The target is an acylphosphatase from Alphaproteobacteria.

Target sequence: MISDITTFSIEVKGRVQGVGYRAWVEKTAKNFDLVGWVMNCEDKSVRIKISGKKKNIKMFLIECYKGPIFSNVQDVKANETSFKKFKGFEIRF

Starting minibinder: SSELERLLEKLENAPISEIAKYAREVFRFIKENPLSEKEMKAANKVFERVKDRVEKAEKASGSVTTFNILMMILGLLSLLRFLSEKLKNQ

Structure prediction before any mutation:
Amino acid sequence: MISDITTFSIEVKGRVQGVGYRAWVEKTAKNFDLVGWVMNCEDKSVRIKISGKKKNIKMFLIECYKGPIFSNVQDVKANETSFKKFKGFEIRF
Amino acid sequence: SSELERLLEKLENAPISEIAKYAREVFRFIKENPLSEKEMKAANKVFERVKDRVEKAEKASGSVTTFNILMMILGLLSLLRFLSEKLKNQ
């Protein structure tokens, strides 16, 4: 029951800023019942932190390679971390 | 194209440690070049075979590296299916 809930830290590289990627992430995360946040980083990457069922996080990671129509995702690196609770999903600035 | 065929051959024959490298090259090629239906089917077949190898390795090791490689291959398969559907609807 509780063993399936976890947290992942995710870094997305490519042409992923200024192309609607964060909004796409928020929509996709909500569709998979995931909570956490997404933000643009100074190194031009996008950072995501999400919590939920591991099976849903896997499906989310698979979708991250697609992104919105004008994005160009080159790499997605995901690491499981200690569990962290979030109230909902938010875009951080 | 002969470049895609070369990249797919390298990917299919790559040891686990090299799969991410060649998968990224195929990924970039697919995004930069429209593919024929025949080319998409060839790429999908190679990715399915690579997926099976990586899946077995991930189950055996459980390593973070193998997990991320598996997610990359599954992501590329998902992208190929999306592009194939887009092509049929044009």
């Amino acid at each position: 029951m509780i063993s399936d809930i976890t947290t992942f830290s995710i870094e997305v590289k490519g042409r992923v800023q200024g192309v609607g990627y964060r909004a796409w992430v928020e929509k996709t995360a909500k569709n998979f019942d995931l909570v956490g946040w997404v933000m643009n980083c100074e190194d031009k990457s996008v950072r995501i932190k999400i919590s939920g069922k591991k099976k849903n996080i896997k499906m989310f990671l698979i979708e991250c390679y697609k992104g919105p129509i004008f994005s160009n995702v080159q790499d997605v690196k995901a690491n499981e971390t200690s569990f962290k609770k979030f109230k909902g999903f938010e875009i951080r600035f | 194209s002969s470049e895609l065929e070369r990249l797919l051959e390298k990917l299919e024959n790559a040891p686990i440690s090299e799969i991410a490298k060649y998968a990224r090259e195929v990924f970039r090629f697919i995004k930069e070049n429209p593919l024929s239906e025949k080319e998409m089917k060839a790429a999908n077949k190679v990715f399915e075979r690579v997926k099976d190898r990586v899946e077995k390795a991930e189950k055996a090791s459980g390593s973070v590296t193998t997990f991320n490689i598996l997610m990359m291959i599954l992501g590329l398969l998902s992208l190929l299916r999306f592009l194939s559907e887009k092509l049929k609807n044009q």

Every binding call here is computed from predicted structures, so neither the structures nor the outcomes are measurements.

The binder with N44T and M71I is predicted to outbind the starting design, and it becomes the working design. Binder position 44, in helix 3, makes no lasting contact as either residue. In helix 4, M71 lies against target K58 and L61, whereas I71 meets L61 and I62; binder F27 also loses its contact with target Y65. A branched hydrophobic side chain may suit the target's two aliphatic residues better than flexible methionine, though the mutations are not tested separately.

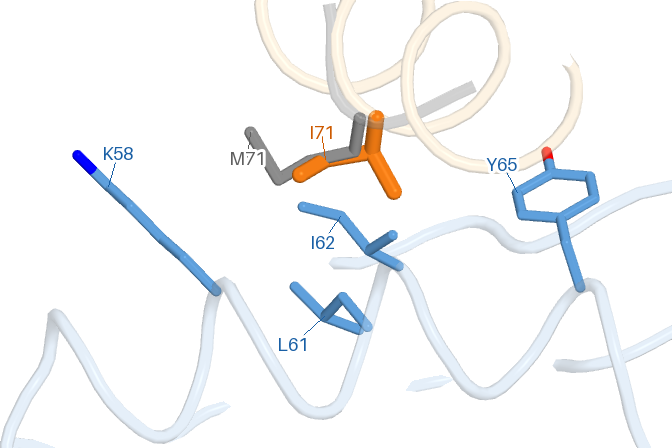
M71I beside target K58, L61, I62 and Y65, with the old side chain in gray, the new one in orange and target residues in blue. Each close-up shows one of several predicted models, with close polar atoms joined by dashes; the discussion ignores those that don't recur across predictions.

For I71K, the computed binding call is greatly weakened relative to the working design. The isoleucine rests on target L61 and I62, and with lysine in its place the binder cannot be reliably positioned at all. The likely reason is the cost of burying a charge against hydrophobic side chains. I71 stays.

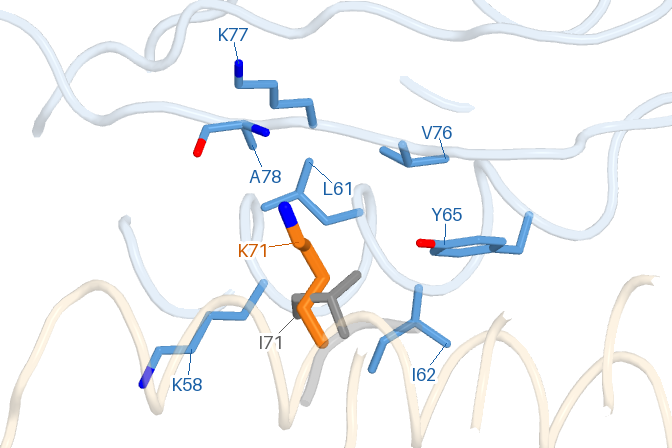
I71K among target K58, L61, I62, Y65 and V76 to A78.

R24D is a predicted loss. From binder helix 2, R24 forms a salt bridge with target D75 and a hydrogen bond to the backbone of Q74. Aspartate makes neither and only grazes Q74. It also brings a negative charge toward an acidic spot on the target, which probably adds to the cost. R24 is retained.

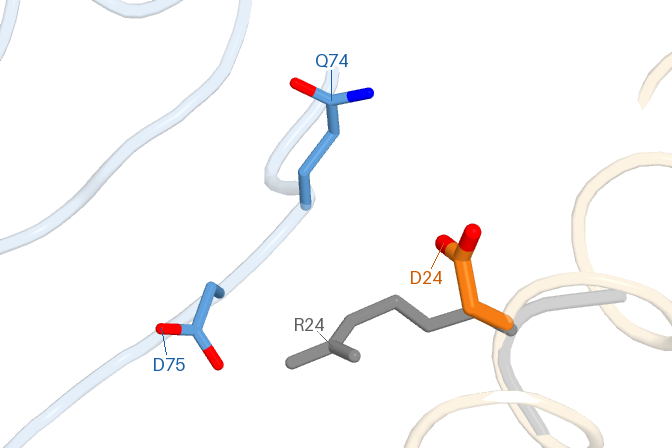
R24D with target Q74 and D75.

The F67E mutant is modelled as a severely impaired binder and is dropped. In helix 4, F67 nestles against target F8, K58 and L61. Glutamate keeps only K58, with which it forms a salt bridge. Elsewhere, binder L76 and S78 gain contacts with target Y65 and K66, while binder N68 and I71 lose target K77 and I62. The new charge pair apparently cannot replace an aromatic ring on this hydrophobic patch.

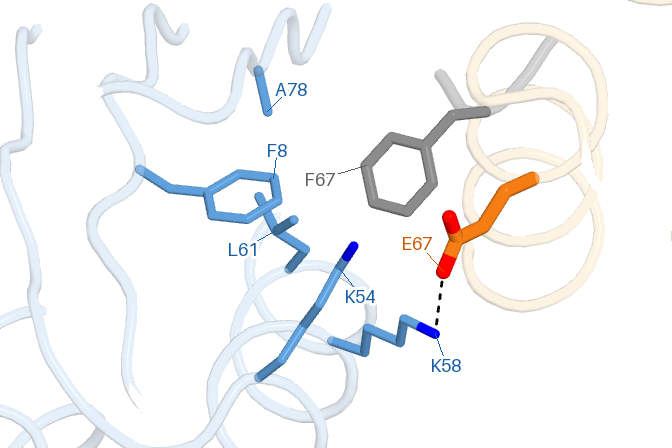
F67E with target F8, K54, K58, L61 and A78.

With T44S and I71M, predicted binding falls far short of the working design, and neither mutation is kept. Position 44 still has no stable partner. Methionine at 71 restores the starting arrangement, touching target K58 and L61 rather than L61 and I62, and binder F27 returns to target Y65. This fits a preference for isoleucine at 71, but position 44 again changes alongside it.

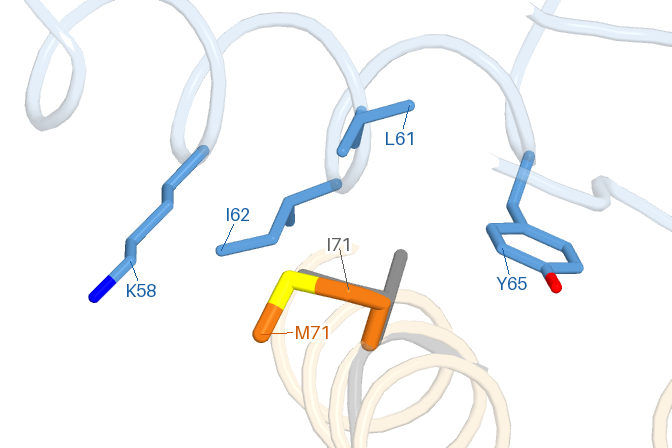
I71M with target K58, L61, I62 and Y65.

Following I71V and L74F, the target is expected to be bound far less well than by the working design, so both are discarded. V71 keeps target L61 and I62 and adds Y65. One helical turn along, F74 keeps the leucine's contact with target I62 and adds K58. Binder N68, however, loses target K77. The local contacts do not explain so large a drop, and either mutation could be responsible.

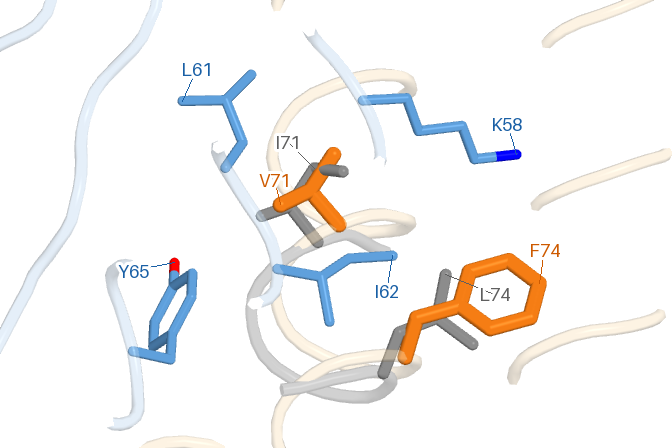
I71V and L74F with target K58, L61, I62 and Y65.

The binder with R24K roughly matches the working design in predicted binding. Lysine lies against target D75 and preserves the salt bridge, but gives up the hydrogen bond to the Q74 backbone. Taken with R24D, this suggests that the positive charge matters more than that hydrogen bond. The working design keeps arginine.

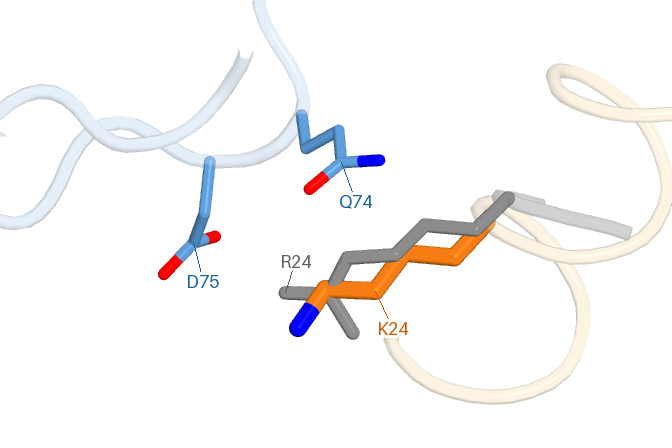
R24K with target Q74 and D75.

For V64K with M72K, the computed call is much weaker binding, and the pair is rejected. In helix 4, V64 only brushes target A78 and N79, while K64 lies against N79 and hydrogen bonds to it. K72 keeps the methionine's contact with target Y65 and forms a salt bridge with D75. Meanwhile binder R24 loses its own bridge to D75, and binder N68 and I71 lose target K77 and I62. The new polar contacts may come at the expense of more useful ones.

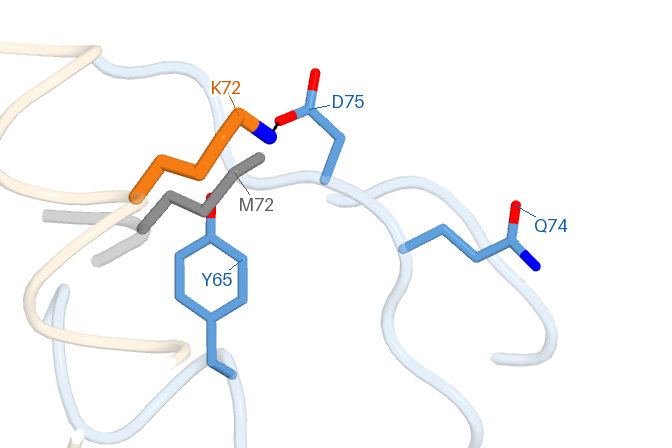
M72K with target Y65, Q74 and D75.

R24K combined with M72V is a large predicted loss and is not adopted. K24 still pairs with target D75, but V72 hardly reaches target Y65, and binder N68 slips off target K77. Since R24K alone is about neutral, M72V is the likely cause, at least in this combination. Valine is probably too short to cover the tyrosine ring as methionine does.

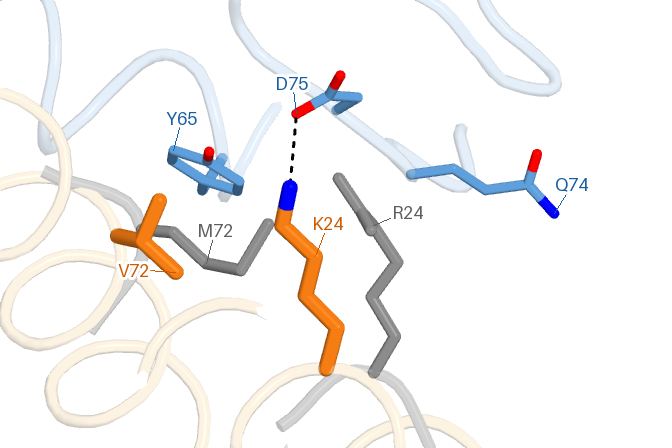
R24K and M72V with target Y65, Q74 and D75.

The mutant carrying V64L and L79V is modelled as a roughly equivalent binder, leaving the working design unchanged. The longer leucine at 64 turns a glancing contact into a fuller one with target N79. Further along helix 4, valine at 79 touches target K66 just as leucine does. Both mutations seem tolerated, although opposing effects could be cancelling.

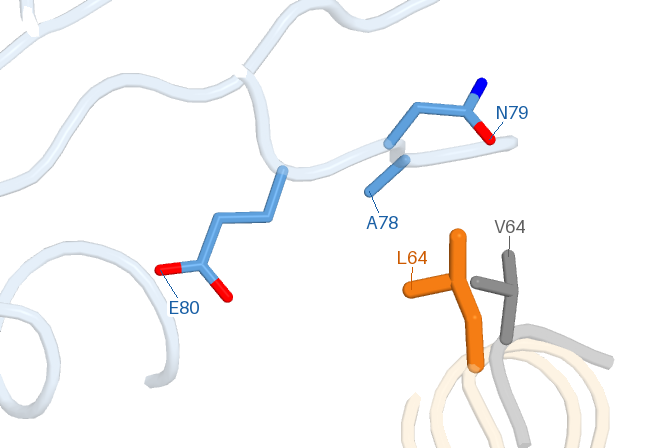
V64L with target A78, N79 and E80.

The N68M mutant's predicted binding is far below that of the working design. From helix 4, N68 leans on target K77 and hydrogen bonds to the backbone of A78, in a strand. Methionine touches A78 without making that bond, and binder F67 loses target L61 as well. This site appears to need a polar group that can satisfy the strand's backbone, so N68 stays.

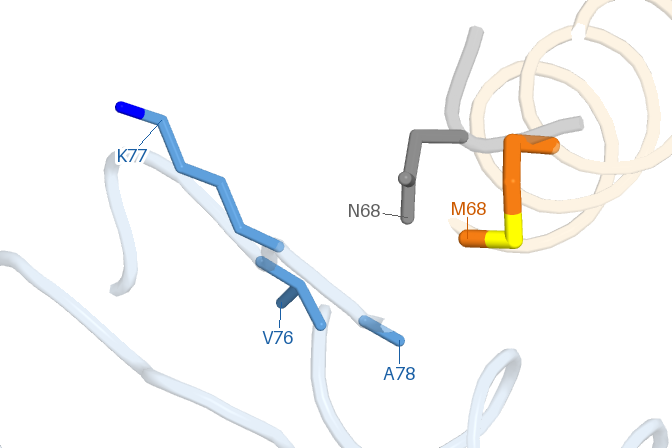
N68M with target V76, K77 and A78.

Following L74K, the target is expected to be bound about as well as by the working design. Lysine contacts target I62 as leucine does, plausibly through the hydrocarbon part of its side chain with the charged tip left in water. The contrast with I71K suggests that binder position 74 is more exposed than 71. L74 remains.

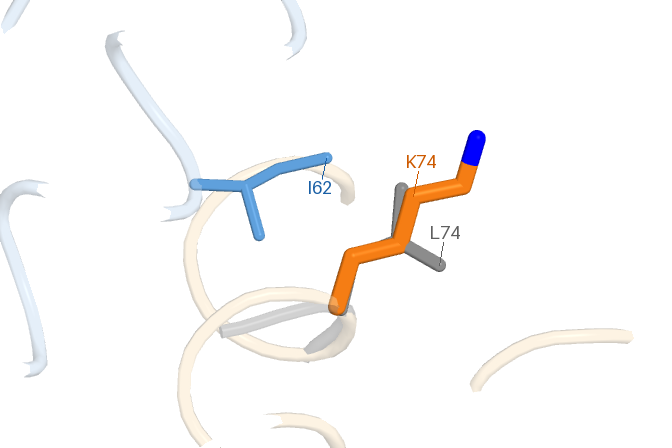
L74K with target I62.

The binder with N68L and L79T is predicted to underperform the working design by a wide margin and is set aside. No reliable binding arrangement emerges, so there are no new contacts to read. Leucine cannot make the asparagine's hydrogen bond to target A78, and threonine offers target K66 less hydrophobic surface than L79 does. The result agrees with N68M, but the share of each mutation is unknown.

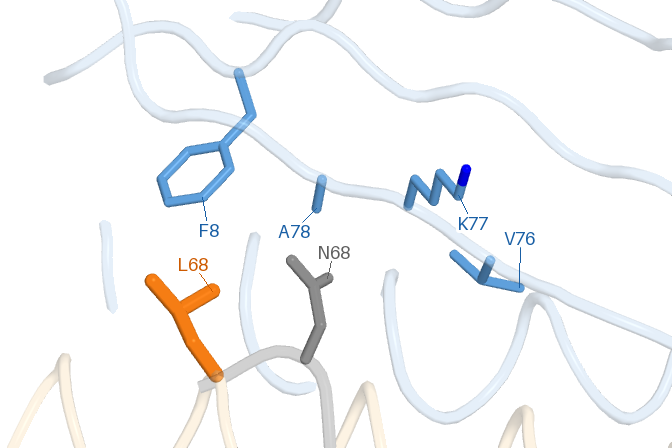
N68L with target F8, V76, K77 and A78.

For L79I, the computed binding call is improved, and the mutation joins the working design. Leucine at this helix 4 position sits against target K66, whereas isoleucine sits against Y65. The two residues are the same size and differ in where they branch, so the gain plausibly comes from shape, with isoleucine fitting the tyrosine ring better.

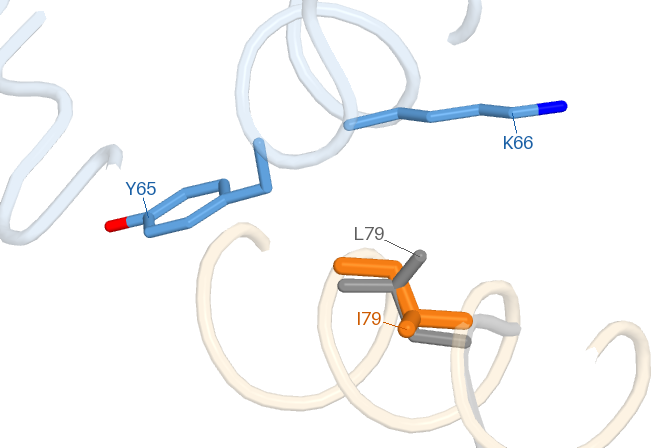
L79I with target Y65 and K66.

K31L with I79V is a predicted loss, and neither is carried forward. In binder helix 2, K31 hydrogen bonds to target N72, which leucine can only skim. Valine at 79, one carbon smaller than isoleucine, contacts target K66 instead of Y65. Binder R24 also loses its hydrogen bond to the target's Q74 backbone. Each mutation removes a plausibly useful interaction, so the loss cannot be assigned to one.

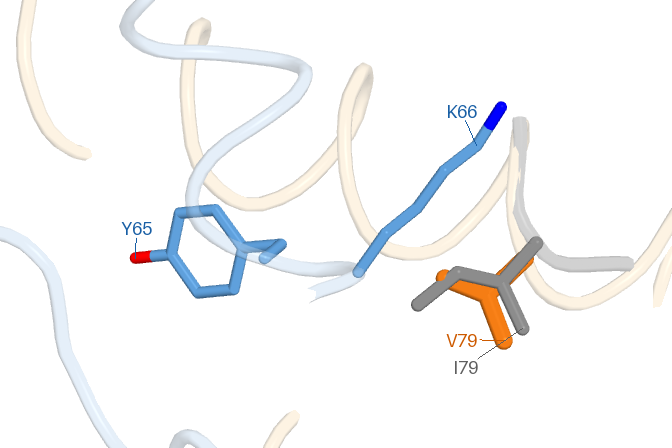
I79V with target Y65 and K66.

The I71Q mutant is modelled as a greatly impaired binder. In the working design, I71 now touches target L61, I62 and Y65; with glutamine, the binder finds no dependable placement. Glutamine is polar but uncharged, so together with I71K this suggests that the patch disfavors polar side chains generally. I71 is kept.

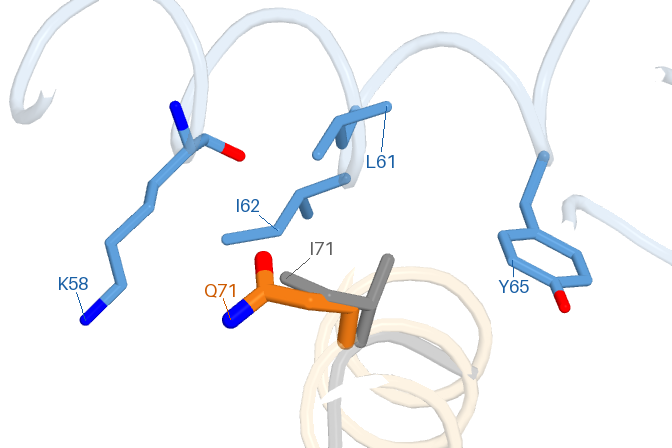
I71Q, overlaid on the earlier design's pose, with target K58, L61, I62 and Y65.

With L76I and F82D, predicted binding surpasses that of the working design, and both mutations are adopted. L76 has only a marginal contact with target Y65, and I76 has no lasting one. Toward the end of helix 4, F82 has no stable partner at this stage, while D82 forms a salt bridge with target K66. Binder F27 regains target Y65, and binder K31 settles against target N72 and hydrogen bonds to the V73 backbone, though binder R24 loses its bond to target Q74. The salt bridge is an appealing explanation, but neither mutation is tested alone.

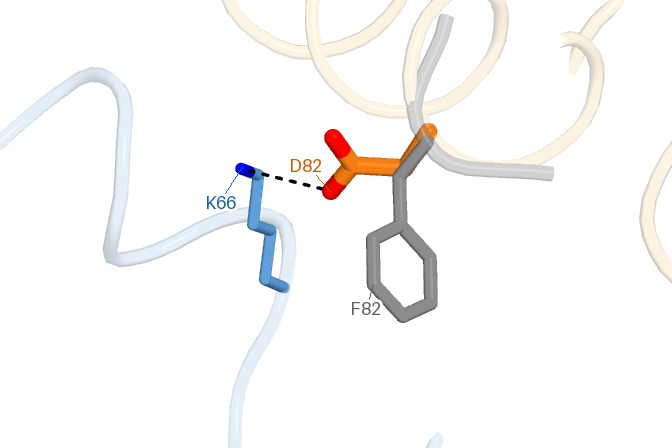
F82D with target K66.

Following E32N and M72L, the target is expected to be bound about as well as before, and the working design stands. Position 32, in binder helix 2, has no persistent contact either way. L72 keeps the methionine's contact with target Y65, suggesting that leucine has the reach that valine lacks. Binder R24 is no longer close to the like-charged target K77, without any evident net benefit.

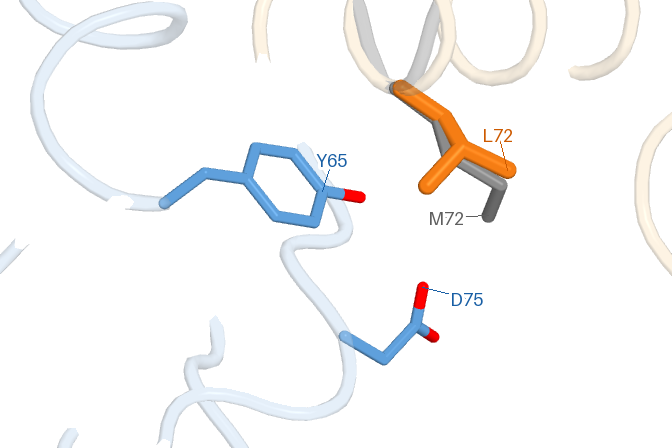
M72L with target Y65 and D75.

The binder with L74M is predicted to be on a par with the working design, which keeps its leucine. Methionine rests on target I62, as leucine and lysine both do at this position. That contact seems to need only a stretch of aliphatic side chain.

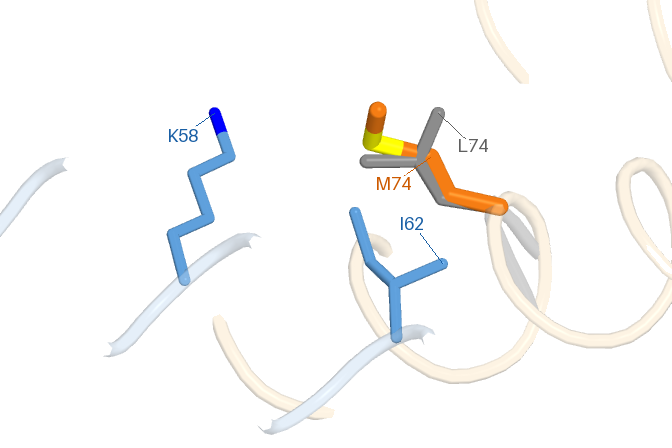
L74M with target K58 and I62.

The best design overall carries N44T, M71I, L76I, L79I and F82D. It is predicted to bind far better than the starting design, and its interface is modelled with confidence.

Final sequence: SSELERLLEKLENAPISEIAKYAREVFRFIKENPLSEKEMKAATKVFERVKDRVEKAEKASGSVTTFNILIMILGILSILRDLSEKLKNQ

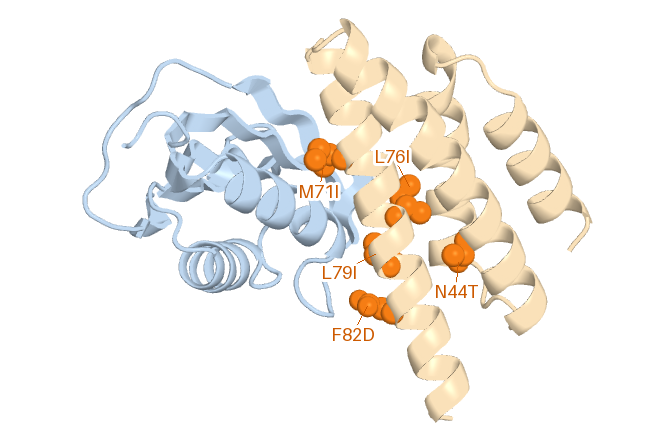
The final complex, with the target in pale blue, the binder in pale orange and side chains that differ from the start as orange spheres.

The predictions favor a binder that lays hydrophobic side chains from helix 4 along the target's helical L61, I62 and Y65 and the nearby strand residue F8. On the binder, that means an aromatic F67 against target F8 and L61, isoleucine at 71 against L61, I62 and Y65, methionine or leucine at 72 to reach Y65, and isoleucine at 79 against Y65 and K66. Binder position 74 is more permissive, accepting leucine, methionine or lysine.

Around this core, the predictions favor matched polar partners, most clearly asparagine at binder position 68 for the target's A78 backbone and arginine or lysine at 24 for target D75. Binder K31, facing target N72 and V73, and binder D82, facing target K66, also belong to the favored design, though their support comes only from double mutants.

The changes they disfavor in the binder are polar or charged residues at 71, acidic residues at 24 or 67, a hydrophobic replacement for N68, and probably a short side chain at 72. New salt bridges are also best avoided where they cost hydrophobic packing or displace an existing charge pair.